# Substitutions in a nanobody against a LuxR-type domain

The target is an HTH (helix-turn-helix) luxR-type domain-containing protein from Aureimonas, possibly a single domain of the full protein.

Target sequence: MDAAPNDEQRVAFTRRKVEHRKTFETFQIDEGFARKLRAFGDRYQLTMAELRLVIVLQEGRGLKAAARRIGVGYETVRTQVKSVFIKTGTKRQADVVTLLASFSES

The binder is a 122-residue nanobody, starting as: QVQLVESGGGSVQPGESLRLSCQASGRVFDILAMAWYRQAPGKQRELVARILNDGSTQYGDSAWGRFTISRDNTRNTVYLQMTSLNVEDTAVYYCNGAYPDPDDPFSIEDYWGRGTQVTVSS

Modelled complex:
């Protein structure tokens, strides 16, 4: 059994949980999928910006539509998507969607 | 053309250290990340360590506190410092480079070196 976190770790953990909750509420993510997404992001060390991008990509939309839905510039999405591919060991959008679909929390 | 050339492999005894090097040539300003993978006989190739162009790093489960990846951008070279080696680290170690796909701005492509053998035996 792991040792209890100290106060600084508790604050960082709580802030991260709040950021996840805000994102999942914004994109209307049910709790089962939210748990999967949190575990996925932790496993591959995705930032919250990158995790938002993964959510939009799994919807099957093009990257221009993704930029509009997230509220960032097209070039920002272009940079973020390559970072997602590198961090997840994939090469393109379909690979990330497949990886997420088969991802196990265990 | 992209070339990734590994060096530094060899035979060592348990508990010893090795430093692997991988020098990239061709498209060196396009490099998005460089990584080390390994494949032991009868096993699947697995990530050991990765360093992205912003300096952030990822480590595979096998590297856990014993291996360190670093990069010298002036030589376009990535290093893997391996310490506390044990027999289970015996494998071919492959350098990998991730690059933008020139035909699809929203995809990446990667290139692999030929690999360098690391053998840990008493």
């Amino acid at each position: 059994m792991d040792a209890a976190p100290n106060d600084e770790q508790r604050v960082a953990f709580t802030r991260r949980k709040v950021e996840h909750r805000k994102t999942f509420e914004t994109f209307q993510i049910d709790e089962g999928f939210a748990r999967k997404l949190r575990a996925f992001g932790d496993r591959y060390q995705l930032t919250m910006a990158e995790l938002r991008l993964v959510i939009v990509l799994q919807e099957g939309r093009g990257l221009k539509a993704a930029a509009r839905r997230i509220g960032v510039g097209y070039e920002t999405v272009r940079t973020q998507v390559k970072s997602v591919f590198i961090k997840t060991g994939t090469k393109r959008q379909a690979d990330v969607v497949t990886l997420l679909a088969s991802f196990s929390e265990s | 053309q992209v070339q990734l050339v590994e060096s530094g492999g060899g035979s060592v005894q348990p508990g010893e250290s090795l430093r692997l090097s991988c020098q990239a040539s061709g498209r060196v300003f396009d490099i998005l990340a460089m990584a080390w993978y390994r494949q032991a006989p009868g096993k699947q190739r697995e990530l050991v360590a990765r360093i992205l162009n912003d300096g952030s790093t990822q480590y595979g489960d096998s590297a856990w506190g014993r291996f360190t990846i670093s990069r010298d951008n002036t030589r376009n070279t990535v290093y893997l410092q391996m310490t506390s080696l044990n027999v289970e680290d015996t494998a071919v170690y492959y350098c990998n480079g991730a690059y933008p796909d020139p035909d699809d701005p929203f995809s990446i492509e990667d290139y692999w070196g030929r690999g360098t053998q690391v053998t840990v035996s008493s």

The target's site spans the helical residues Y44, L63, Y74, R78, K82, S83 and F85 to K87, along with Q45 and G89 to R92 in loops. Numbering is sequential along each chain and follows no antibody scheme.

All structures here are computer models, and their effects on binding are predicted, not measured. Each step makes a substitution in the binder and compares it with the current lead, the best design so far.

## 1. What does F106D do in CDR3?

F106D raises predicted affinity and becomes the current lead. F106 packs against the target's L63, Y74 and R78, whereas D106 keeps L63 and forms a salt bridge with R78. The binder's Q58 also gains contact with the target's Q45. A compact, acidic side chain seems to suit this basic patch better than an aromatic ring.

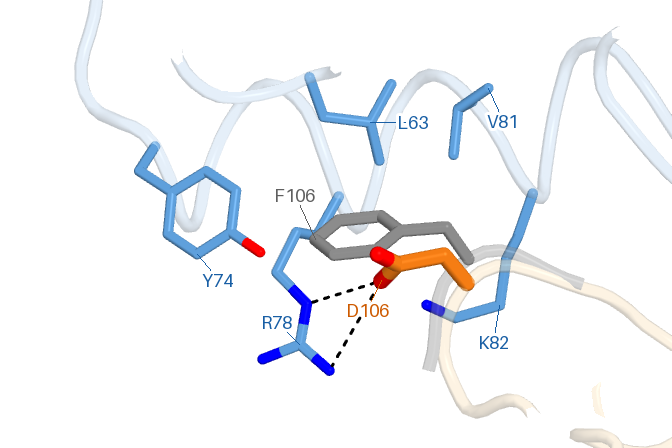
F106D beside target L63, Y74, R78 and K82, with the old side chain gray, the new one orange and target residues blue. Dashes in these pictures mark polar contacts in a single prediction; the text follows the consensus of the predictions, so the two can differ.

## 2. How does L32M fare in CDR1?

L32M scores far below the current lead and is dropped. L32 rests against the target's K82 and I86, but the variant yields no reliable complex. Methionine is also hydrophobic, so leucine's shorter, branched shape may matter, though there are no new contacts to confirm this.

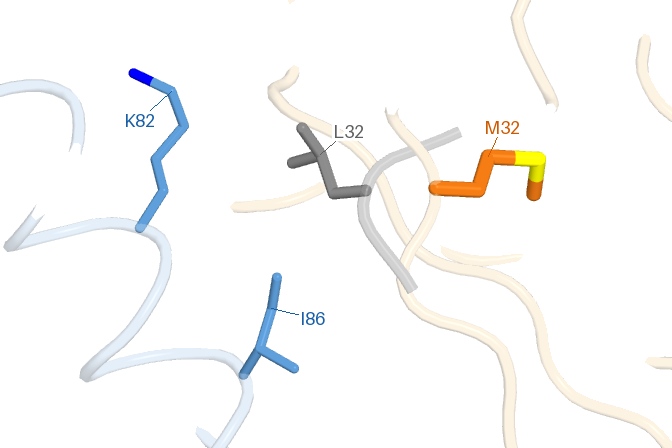
L32M overlaid on the earlier pose, with target K82 and I86.

## 3. What follows from S107K in CDR3?

Predicted affinity is lower with S107K, so serine stays. S107 only grazes the target's K82, F85, K91 and R92, while lysine packs against R92. Placing a positive charge among basic residues probably costs more than that packing returns.

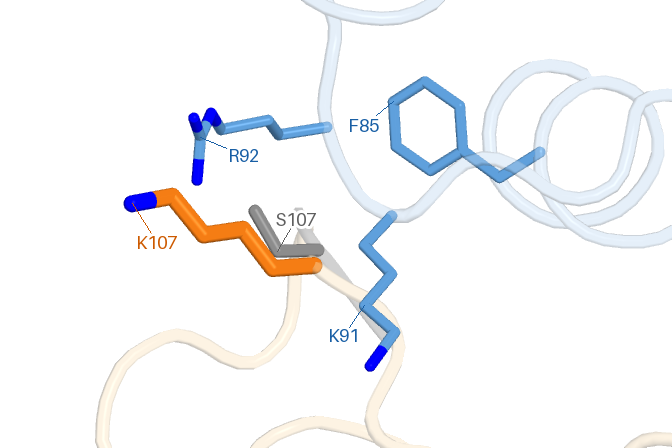
S107K with target F85, K91 and R92.

## 4. What happens with A33V in CDR1?

The calculation strongly disfavors A33V, and it is set aside. A33 packs against the target's I86; with valine, the model finds no dependable binding arrangement. A branched side chain may not fit where alanine's methyl group sits.

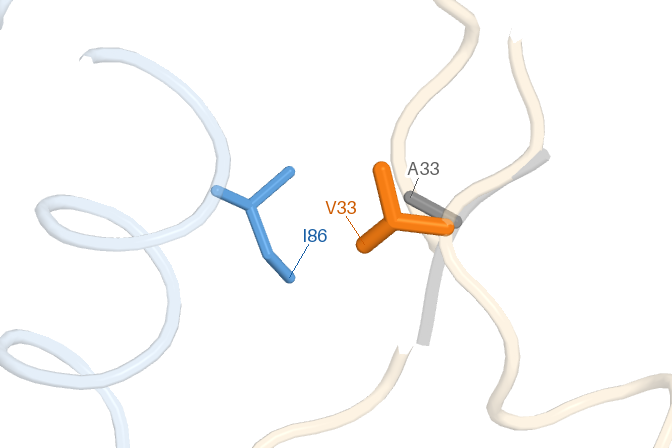
A33V overlaid on the earlier pose, with target I86.

## 5. How does L52F affect CDR2?

The modelled interface improves with L52F, which joins F106D in the current lead. Both side chains lie against the target's I86 and K87, but the broader ring plausibly covers them better. The backbone of the binder's Y59 gains a hydrogen bond to the target's Q45, while R50 and Q58 lose theirs to the target backbone at I86 and K87, respectively.

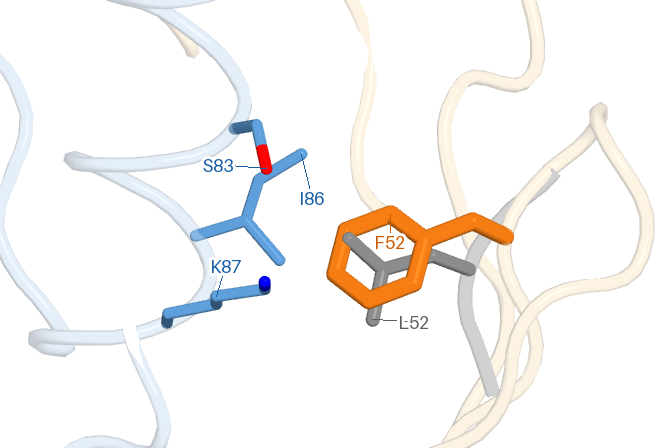
L52F with target S83, I86 and K87.

## 6. What comes of D110Y in CDR3?

D110Y scores above the current lead and is carried forward. Aspartate's salt bridge with the target's K91 gives way to tyrosine packing along G89, T90 and K91 and hydrogen bonding to the backbone of F85 and T90. Covering this loop appears to be worth more than pairing with its charge, even though the binder's L32 loses its packing on K82, and I108 its packing on K91.

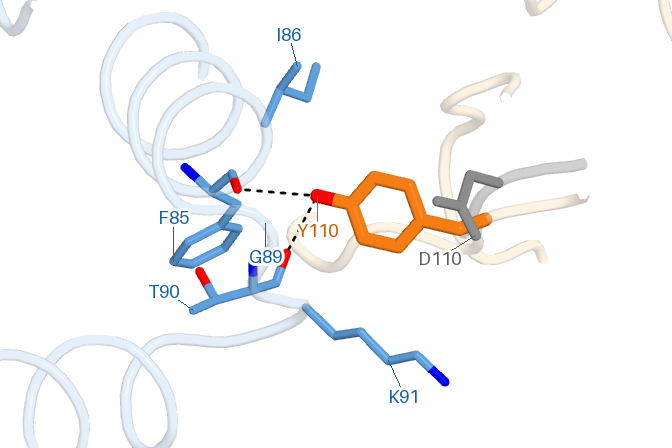
D110Y with target F85, G89, T90 and K91.

## 7. How does A33S compare in CDR1?

By the model, A33S is far less likely to bind, so alanine remains. Serine makes only faint contact with the target's I86, where alanine packs. Its hydroxyl is probably a poor partner for that hydrocarbon side chain. Together with the valine result, this suggests the position needs to be both small and nonpolar.

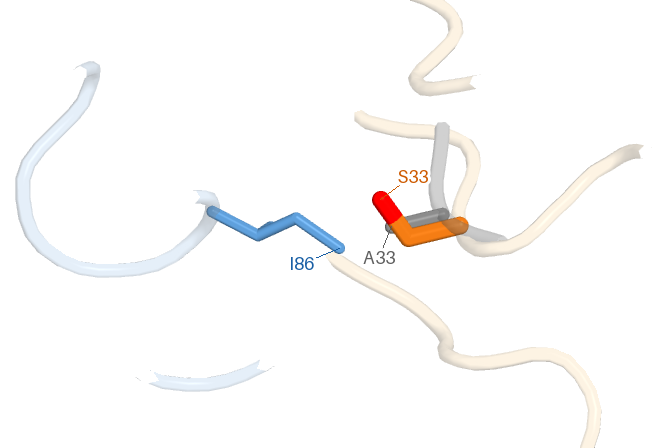
A33S with target I86.

## 8. What does I108F change in CDR3?

The modelled interface deteriorates sharply with I108F, which is discarded. Isoleucine packs against the target's K82, F85 and I86 and makes a backbone-to-backbone hydrogen bond with K91. Phenylalanine trades packing on K82 for K91, to which its backbone still bonds.

The ring seems to unsettle the wider fit. The binder's A33 leaves I86, Y110 loses F85 and G89, and D54 approaches the target's like-charged E50. New contacts from F52 to S83 and from Q58 to the K87 backbone apparently cannot compensate.

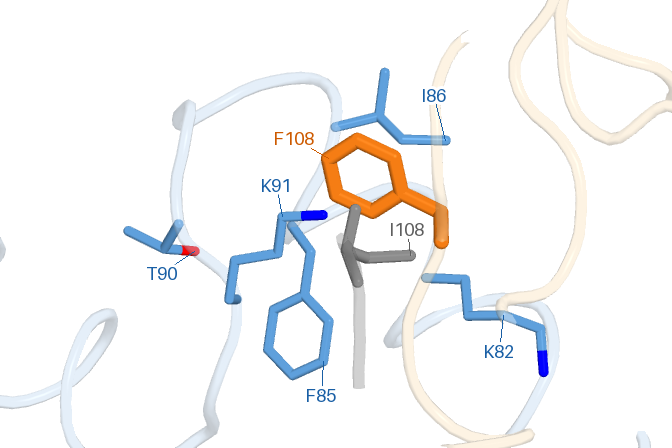
I108F with target K82, F85, I86 and K91.

## 9. Where does R50G in CDR2 lead?

Predicted affinity is much lower with R50G, and arginine is retained. In the current lead, R50 packs against the target's I86. Glycine has no side chain to offer, which may explain why no credible pose emerges.

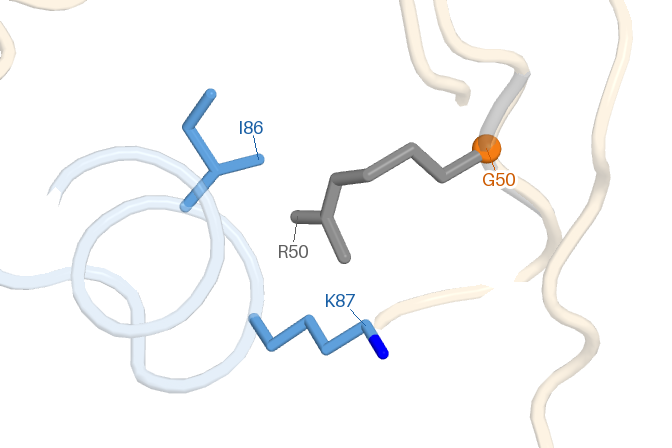
R50G overlaid on the earlier pose, with target I86 and K87.

## 10. What is the effect of P105Q in CDR3?

P105Q scores about level with the current lead and is not adopted. Proline merely brushes the target's R78 and K82, while Q105 hydrogen bonds to K82 through its own backbone. Neither side chain appears to contribute much.

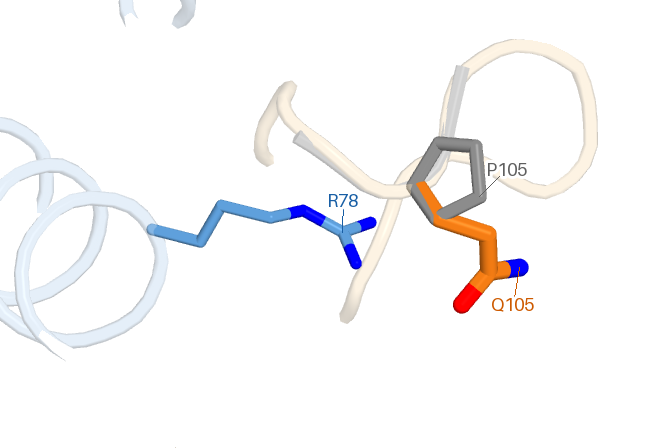
P105Q with target R78.

## 11. How does Y110L perform in CDR3?

Y110L leaves predicted affinity essentially unchanged, so tyrosine stays. Leucine preserves the packing on the target's G89, T90 and K91 without the hydrogen bonds to F85 and T90. Packing may therefore be the main contribution. Gains elsewhere could also offset the loss: the binder's P105 backbone bonds to R78, D106 bonds to Y74, and I108 packs on K91.

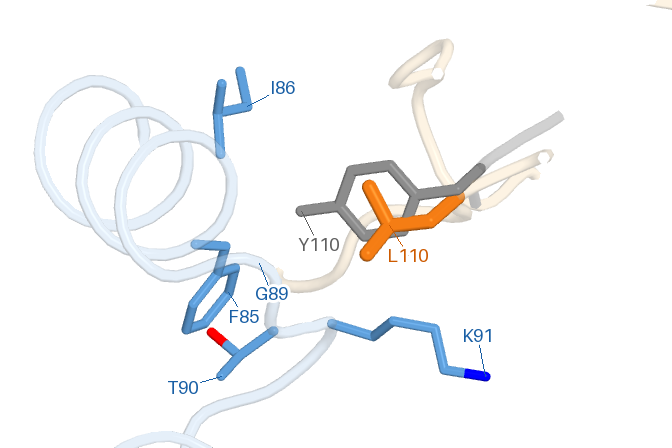
Y110L with target F85, G89, T90 and K91.

## 12. What does D106Y bring to CDR3?

D106Y is disfavored by the calculation and is left behind. By now, D106 touches the target's L63 and forms salt bridges with R78 and K82. Tyrosine replaces these with packing on L63, Y74 and R78 and a hydrogen bond to Y74, while the binder's Q58 swaps Q45 packing for a bond to the K87 backbone. As with the original phenylalanine, a large ring seems ill suited here despite its contacts.

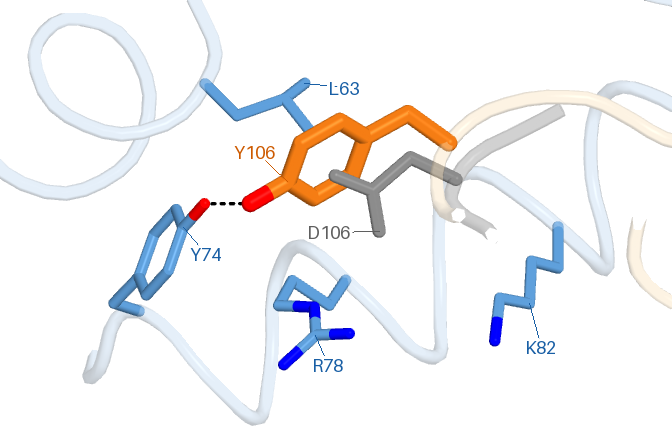
D106Y with target L63, Y74, R78 and K82.

## 13. What happens with R50E in CDR2?

R50E falls far below the current lead in the calculation and is rejected. Arginine lies against the target's I86, but glutamate gives no trustworthy complex to inspect. Since glycine also scores poorly, charge reversal need not be the whole explanation; arginine's long reach may matter too.

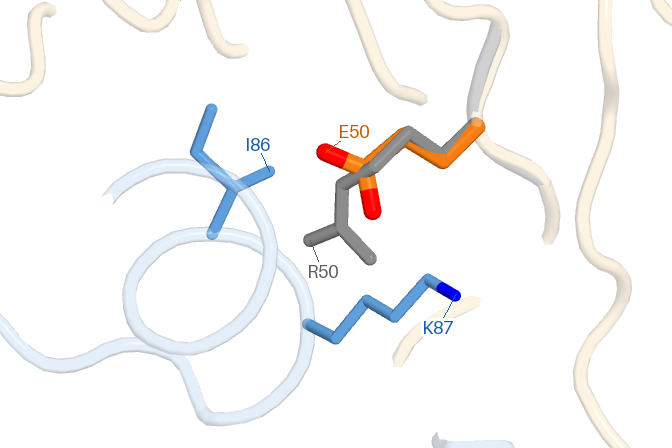
R50E overlaid on the earlier pose, with target I86 and K87.

## 14. How does Y110W fare in CDR3?

The modelled interface is about as good with Y110W, and the current lead stands. Tryptophan keeps tyrosine's packing on the target's G89 and K91 and its bond to the T90 backbone. It adds I86 but gives up the F85 bond and T90 packing, and the binder's Q58 loses Q45. This position seems to accept bulky hydrophobic groups of several shapes.

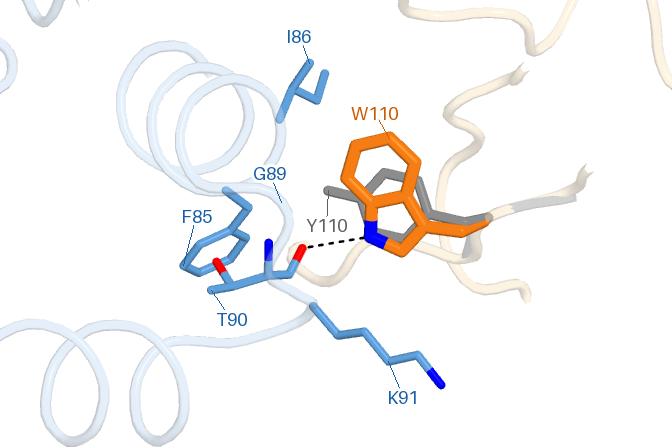
Y110W with target I86, G89, T90 and K91.

## 15. What results from Y110Q in CDR3?

With Y110Q, predicted affinity is lower, and tyrosine is kept. Glutamine preserves the hydrogen bonds to the target's F85 and T90 backbone but packs only on G89. As with leucine, the binder's P105 gains a bond to R78 and I108 packs on K91. Leucine holds level without tyrosine's bonds while glutamine falls with them, which points to hydrophobic coverage of the loop, especially K91.

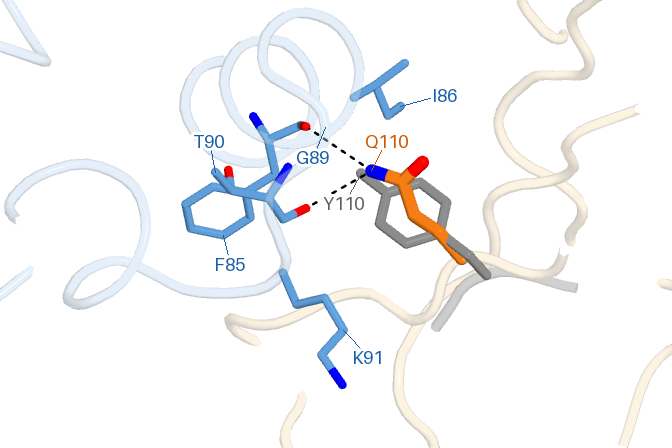
Y110Q with target F85, G89, T90 and K91.

## 16. What does F52V do in CDR2?

F52V makes binding much less likely, by the model, and is not kept. Phenylalanine covers the target's I86 and K87, whereas valine scarcely reaches I86. The binder's Y59 also loses its bond to Q45, although P105 and I108 gain contacts with R78 and K91. The order of phenylalanine, then leucine, then valine suggests that hydrophobic reach matters here.

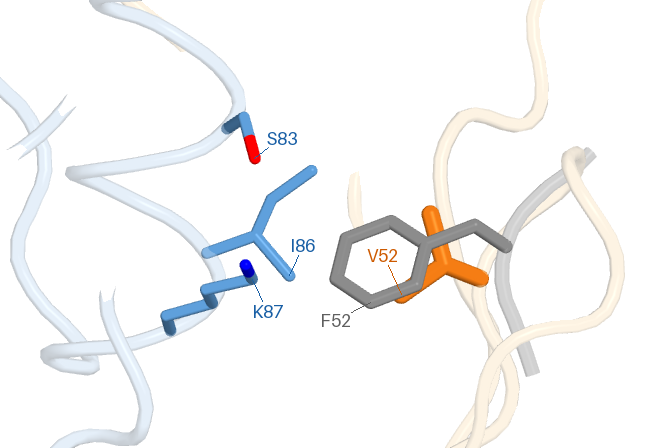
F52V with target S83, I86 and K87.

## 17. How does D106P compare in CDR3?

D106P scores roughly the same as the current lead, so aspartate remains. Proline gives up the salt bridges to the target's R78 and K82 and packs against L63, V81 and K82. The binder's Q58 again exchanges Q45 for the K87 backbone. Negative charge thus appears optional, with close packing by a compact residue serving about as well.

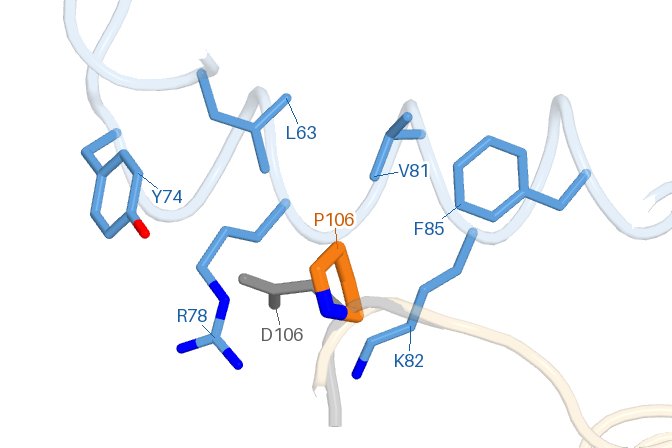
D106P with target L63, R78, V81 and K82.

## What the predictions favor

The best design carries F106D+L52F+D110Y. It scores far above the starting nanobody, and its interface is modelled with confidence.

Final sequence: QVQLVESGGGSVQPGESLRLSCQASGRVFDILAMAWYRQAPGKQRELVARIFNDGSTQYGDSAWGRFTISRDNTRNTVYLQMTSLNVEDTAVYYCNGAYPDPDDPDSIEYYWGRGTQVTVSS

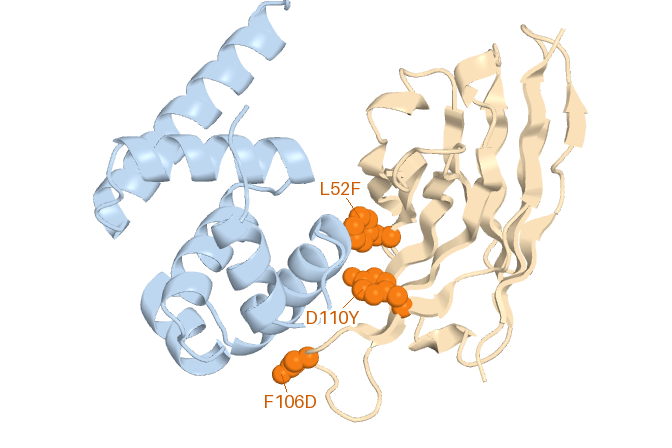
The whole final complex, with the target pale blue, the binder pale orange and side chains that differ from the start as orange spheres.

The predicted interface centers on the target's I86, surrounded by the binder's L32, A33, R50, F52, A98 and I108. The calculation favors keeping leucine at 32, a small nonpolar alanine at 33, the long arginine at 50 and isoleucine at 108. At 52, it prefers a ring broad enough to cover I86 and K87. The binder's Q58 and Y59, which are not varied, add hydrogen bonds to the target's Y44 and Q45.

Beside the target's L63, R78 and K82, the predictions favor a compact residue at binder position 106, either aspartate or proline. Along the target's G89 to K91 loop, they favor hydrophobic bulk at 110, where tyrosine, leucine and tryptophan score alike.

The models argue against aromatic rings at 106 and 108, lysine at 107, and aspartate or glutamine at 110. The largest predicted losses come from disturbing the fit around the target's I86, even with substitutions as modest as L32M or A33S.